Target, a PDZ domain-containing protein from Tenuibacillus multivorans: MAFGTYQFMTNLKRVLEDGEDLRPTFWKSWLGFSHSSVRVEKGSKVRGIKEGTPAEKAGIDKGDVITGVNGKQVESFQDLERMITTSEVGEILTLTIDRNGTEGDVRCETVPYPVEYRKKVEW

Starting nanobody, numbered sequentially along the chain: QVQLQESGGGLVQAGGSLTLSCAVSGLVFIPDAVGWFRQAPGKEREFVAAIIAGSGNTYYTDSVKGRFTISRDNAKNTVFLQMNSLKPEDTAVYYCAARLPLFNDDVDEEEDYQYWGQGTQVTVSS

The nanobody's CDR3 lay across target strands carrying S34 to S36 and R47 to I49, reaching R39 and the helix residue F77. Its CDR1 met target W27 and paired with the backbone of Y117 and K119. All structures and binding outcomes here were computed, and none was measured. Each variant was compared with its parent, the best design up to that point.

The first variant combined G26->T in CDR1 with Y113->S in CDR3. The glycine had grazed target K119, and the tyrosine target S36 and V38. Our model suggested that the pair severely hindered recognition. No reliable pose emerged. The tyrosine ring may have supported its own loop, but neither mutation was tested alone.

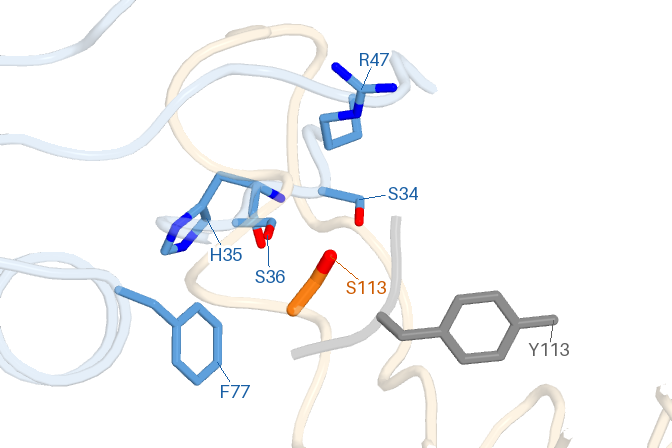
Binder Y113->S, overlaid on the parent's pose near target S36, R47 and F77, with the old side chain gray, the new one orange and target residues blue. Each close-up shows one of several predicted models, with close polar atoms joined by dashes; the text follows the consensus of the predictions, so the two can differ.

Next came F103->E and D112->G in CDR3. F103 had nestled among target W30, I49, K50 and Y117, while D112 formed a salt bridge with target R47. Predicted affinity stayed about level, and the parent was kept. E103 paired with K50, G112 made no lasting contact, and the pose shifted. New contacts with target R39 and W123 may have offset the losses.

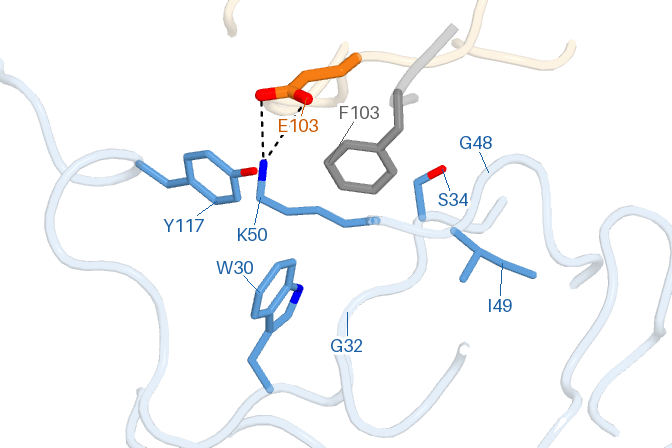
Binder F103->E beside target W30, I49, K50 and Y117.

D112->Q and Y113->F again changed the binder's partner for target R47, along with the tyrosine that skimmed target S36 and V38. The modelled interface became neither stronger nor weaker, so neither was retained. Q112 only brushed R47, and F113 touched lightly as before. The pose moved, exchanging CDR1's backbone hydrogen bonds for contacts elsewhere, which suggested that D112's salt bridge was dispensable.

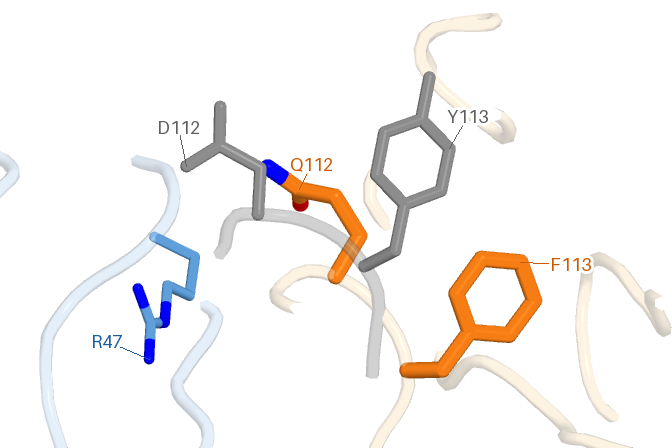
Binder Y113->F and D112->Q with target R47.

V34->L altered a CDR1 residue with no steady target contact. It came with E111->Q in CDR3, where the glutamate had bonded to target S36 through its backbone, lain against V38 and formed a salt bridge with R47. In silico, the pair lowered affinity and was dropped. The complex could not be placed with confidence. Losing a negative charge near two target arginines was a plausible cause, as was crowding by the larger leucine.

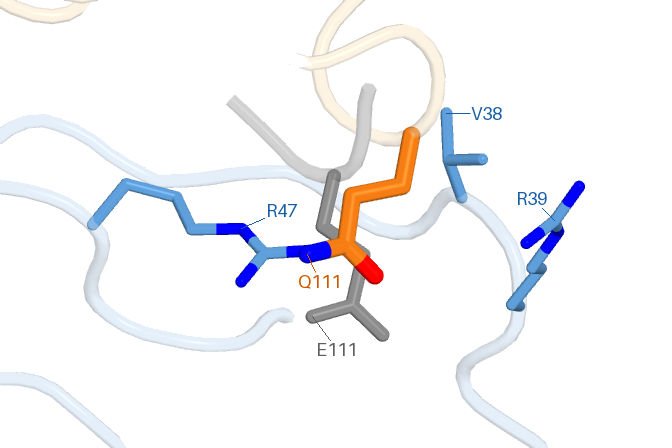
Binder E111->Q near target V38, R39 and R47.

G26->I and I30->L both lay in CDR1, where G26 had just reached target K119 and I30 had paired backbones with target Y117. Per the model, recognition probably remained much the same, and the parent stood. L30 preserved the pairing, as a main-chain bond readily allows. I26 gained a backbone hydrogen bond to K119, while binder P101 lost one to target S34. Position 26 evidently had room for a side chain.

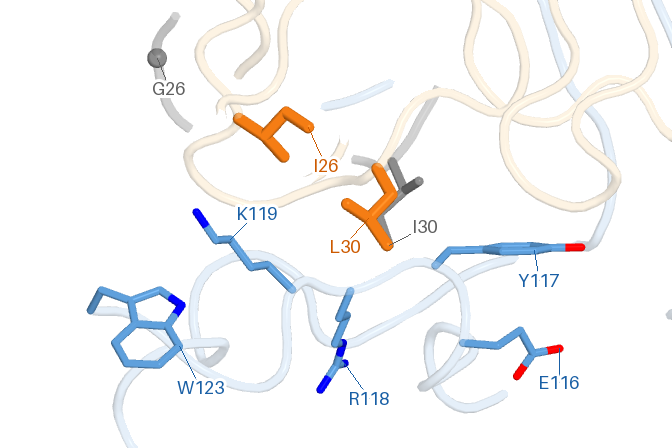
Binder I30->L and G26->I along target Y117, R118 and K119.

In CDR3, L102->N replaced a leucine resting on target R47, and E110->L replaced a glutamate whose charge paired with target R39. Our model suggested enhanced recognition, and this variant became the parent. N102 lightly touched target S34, R47 and G48, and L110 lay against R39, while P101's bond to S34 disappeared. The contacts did not explain the gain, though a small amide may have suited that polar patch better than leucine.

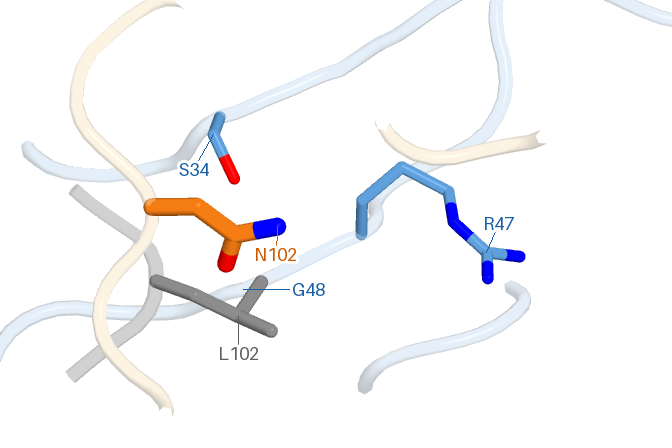
Binder L102->N beside target S34, R47 and G48.

The next variant carried V28->D and P31->A in CDR1. V28 had leaned on target W27 and paired backbones with K119, and P31 had rested on target W123. Computed affinity hardly moved, and both were set aside. D28 only skimmed W27, and A31 had no stable contact. These small hydrophobic contacts apparently contributed little.

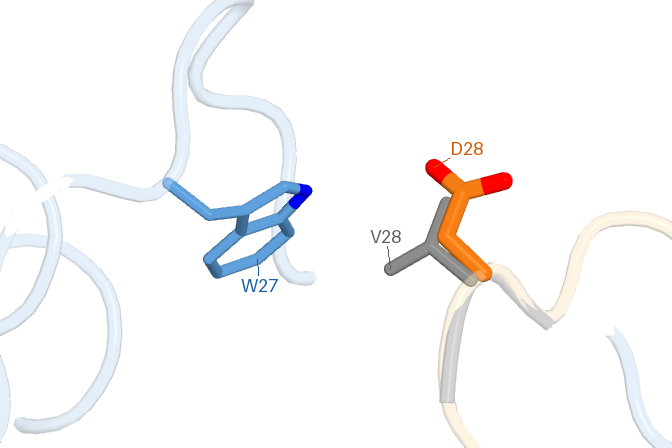
Binder V28->D beside target W27, with the parent overlaid on the variant's pose.

L110->Q and D112->T changed the binder residues lying against target R39 and R47, respectively. The predicted interface was about as strong as before, leaving the parent in place. Both new side chains made only glancing contact. Binder E111 switched its salt bridge from R47 to R39, and binder D106 found target K62. The acidic loop seemed able to redistribute its charge pairs at little cost.

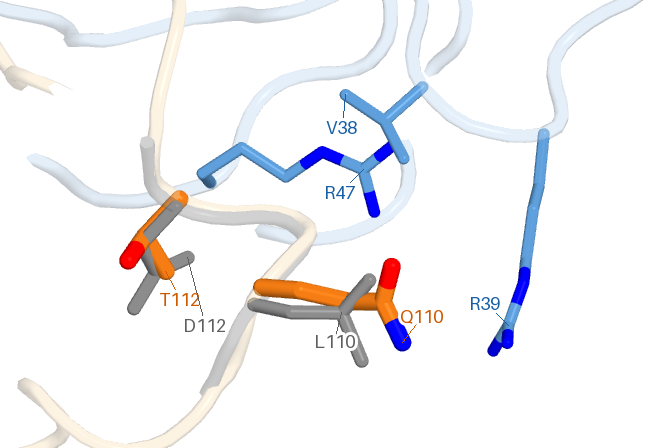
Binder L110->Q and D112->T near target V38, R39 and R47.

N102->F enlarged the residue that brushed target S34, R47 and G48, while L110->E restored the original glutamate beside target R39. In silico, affinity fell, and the variant was discarded. F102 settled on S34 and E110 regained its salt bridge, but binder I30 lost both its hydrogen bond and its packing with target Y117. The ring may have displaced the binder, and the restored salt bridge was not enough to compensate.

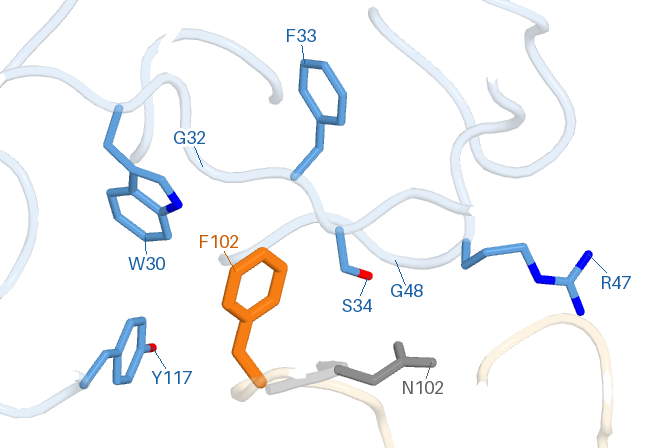
Binder N102->F among target W30, S34, R47, G48 and Y117.

A53->I enlarged a CDR2 residue without a lasting target contact, and L100->H replaced a CDR3 leucine lying on target F77. Per the model, the pair probably enhanced recognition, and both were carried forward. I53 reached target W123, which also gained a hydrogen bond with binder N77. H100 touched target W27 as well as F77. Fuller coverage of these aromatic rings likely outweighed some lost CDR1 packing, although the credit could not be divided.

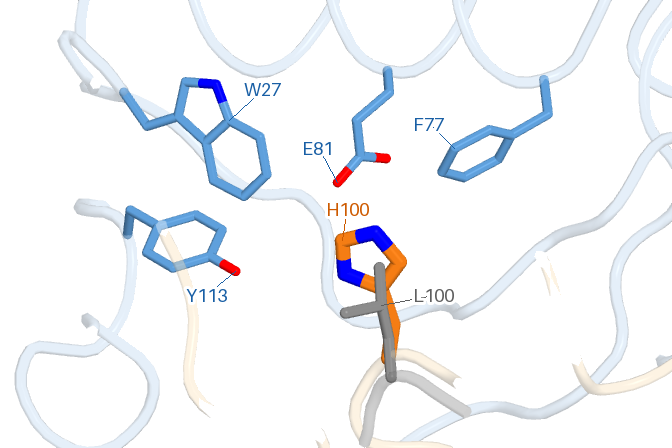
Binder L100->H near target W27, F77, E81 and Y113.

I52->R was made alone, at a CDR2 position with no steady target contact. Our model suggested that it improved recognition, and it joined the parent. R52 made no steady contact either, but binder N104 gained a hydrogen bond to the backbone of target R47. The effect was probably indirect, perhaps through the arginine helping to position the acidic CDR3.

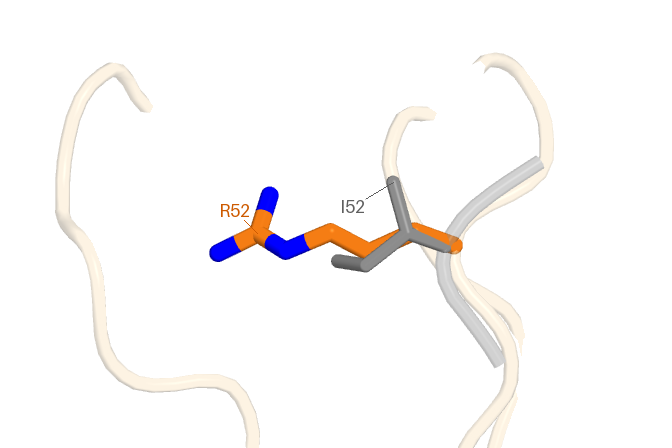
Binder I52->R, with no target residue close enough to be drawn.

N102->H and L110->I followed. In this parent, N102 was hydrogen bonded to target S34, and L110 only grazed target V38 and R39. For this variant, predicted affinity declined, so the parent remained. H102 kept the S34 bond and pressed on target R47, I110 still touched lightly, and N104's bond to R47 vanished. As with phenylalanine, a ring at 102 may have been too bulky, though both came with a mutation at 110.

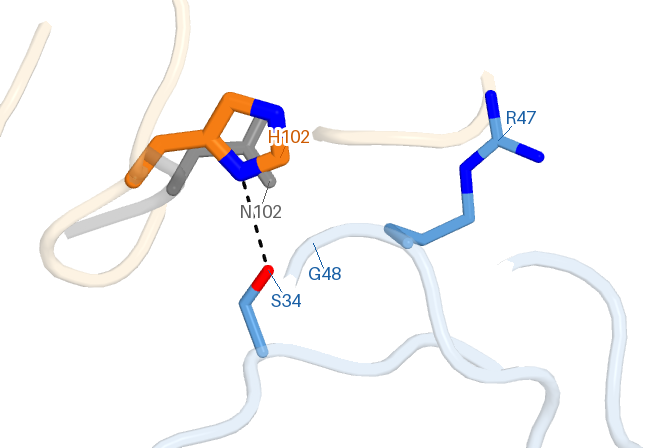
Binder N102->H beside target S34, R47 and G48.

I53->T and E111->D each shortened a side chain. I53 had lain on target W123, while E111 had bonded to target S36, rested on V38 and R39, and paired with R47. The modelled interface became far weaker, and the variant was rejected. T53 still touched W123. D111 kept the S36 bond but lost the packing and paired with R39 instead. A similar switch had been tolerated with glutamate, so the shorter reach at 111, or the more polar residue at 53, seemed a likelier cause than the change of partner.

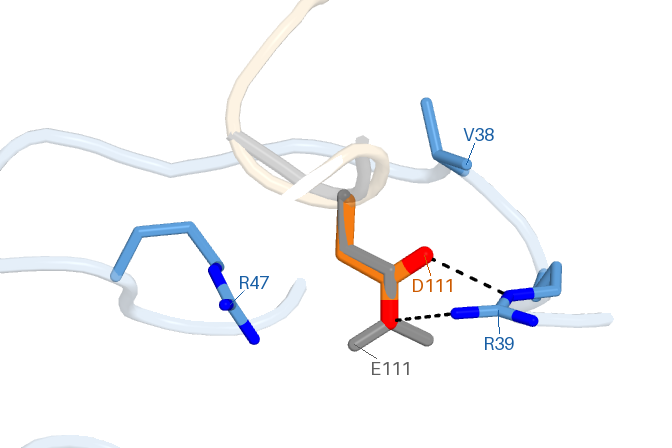
Binder E111->D near target V38, R39 and R47.

G26->D and N104->D added two negative charges. G26 no longer touched the target consistently, and N104 bonded to the backbone of target R47. In silico, affinity rose, and this variant became the parent. Neither aspartate made a steady contact, so the R47 bond had not been essential. Binder L27 gained packing on target W123, while F29 and I30 lost some of theirs. Longer-range attraction to the site's lysines and arginines was possible, but direct contacts offered no clear explanation.

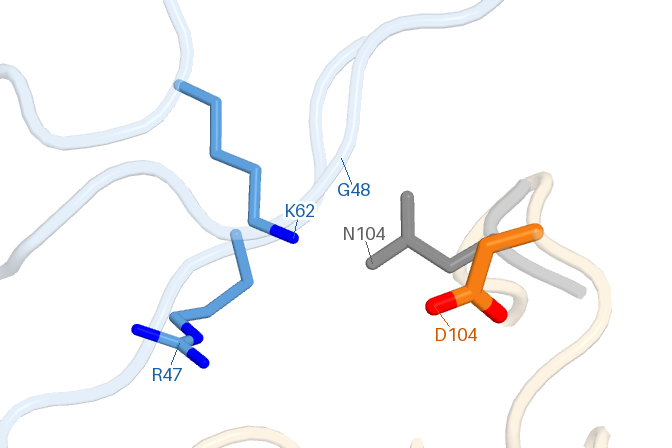
Binder N104->D near target R47, G48 and K62.

D26->L replaced an aspartate that made no steady contact. It was paired with Q114->F in CDR3, where the glutamine had hydrogen bonded to the backbone of target H35 and fitted against S36 and F77. Per the model, recognition was probably badly impaired, and the parent was kept. No dependable pose was found. Since isoleucine had been tolerated at 26, the likelier cause was phenylalanine, which is bulkier than glutamine and cannot make its side-chain hydrogen bond.

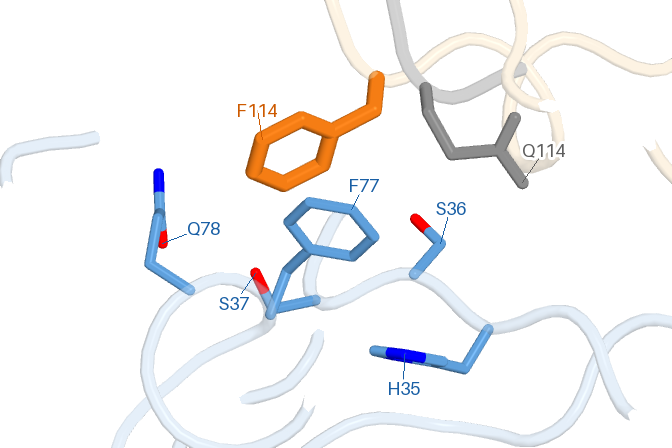
Binder Q114->F near target H35, S36, F77 and Q78.

The best design overall carried G26->D, I52->R, A53->I, L100->H, L102->N, N104->D and E110->L. It had a confidently modelled interface and was predicted to bind far better than the starting nanobody.

Final sequence: QVQLQESGGGLVQAGGSLTLSCAVSDLVFIPDAVGWFRQAPGKEREFVAAIRIGSGNTYYTDSVKGRFTISRDNAKNTVFLQMNSLKPEDTAVYYCAARHPNFDDDVDELEDYQYWGQGTQVTVSS

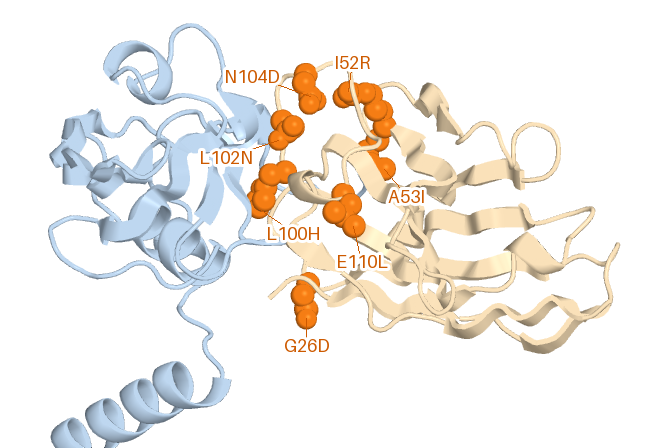
The final complex, with the target pale blue, the binder pale orange and side chains that differ from the start as orange spheres.

The predictions favored a binder that met this target's strands with well-fitted polar residues: a compact asparagine at 102 for target S34, a full-length glutamate at 111 for R47 and R39, and a glutamine at 114 for the H35 backbone. The target's aromatic residues were best covered in designs with binder H100 against W27 and F77, and I53 against W123. Binder F103 filled the patch around target W30, I49 and Y117, although glutamate was tolerated in a shifted pose, and binder positions 28 and 30 supplied backbone pairing with K119 and Y117.

Beyond the direct contacts, the predictions favored arginine at binder position 52 and aspartates at 26 and 104 together, while salt bridges from 110 and 112 were optional. They argued against rings at 102 or 114, a shortened or neutralized 111, and serine at 113, with the caution that each of these was tested only alongside a second mutation.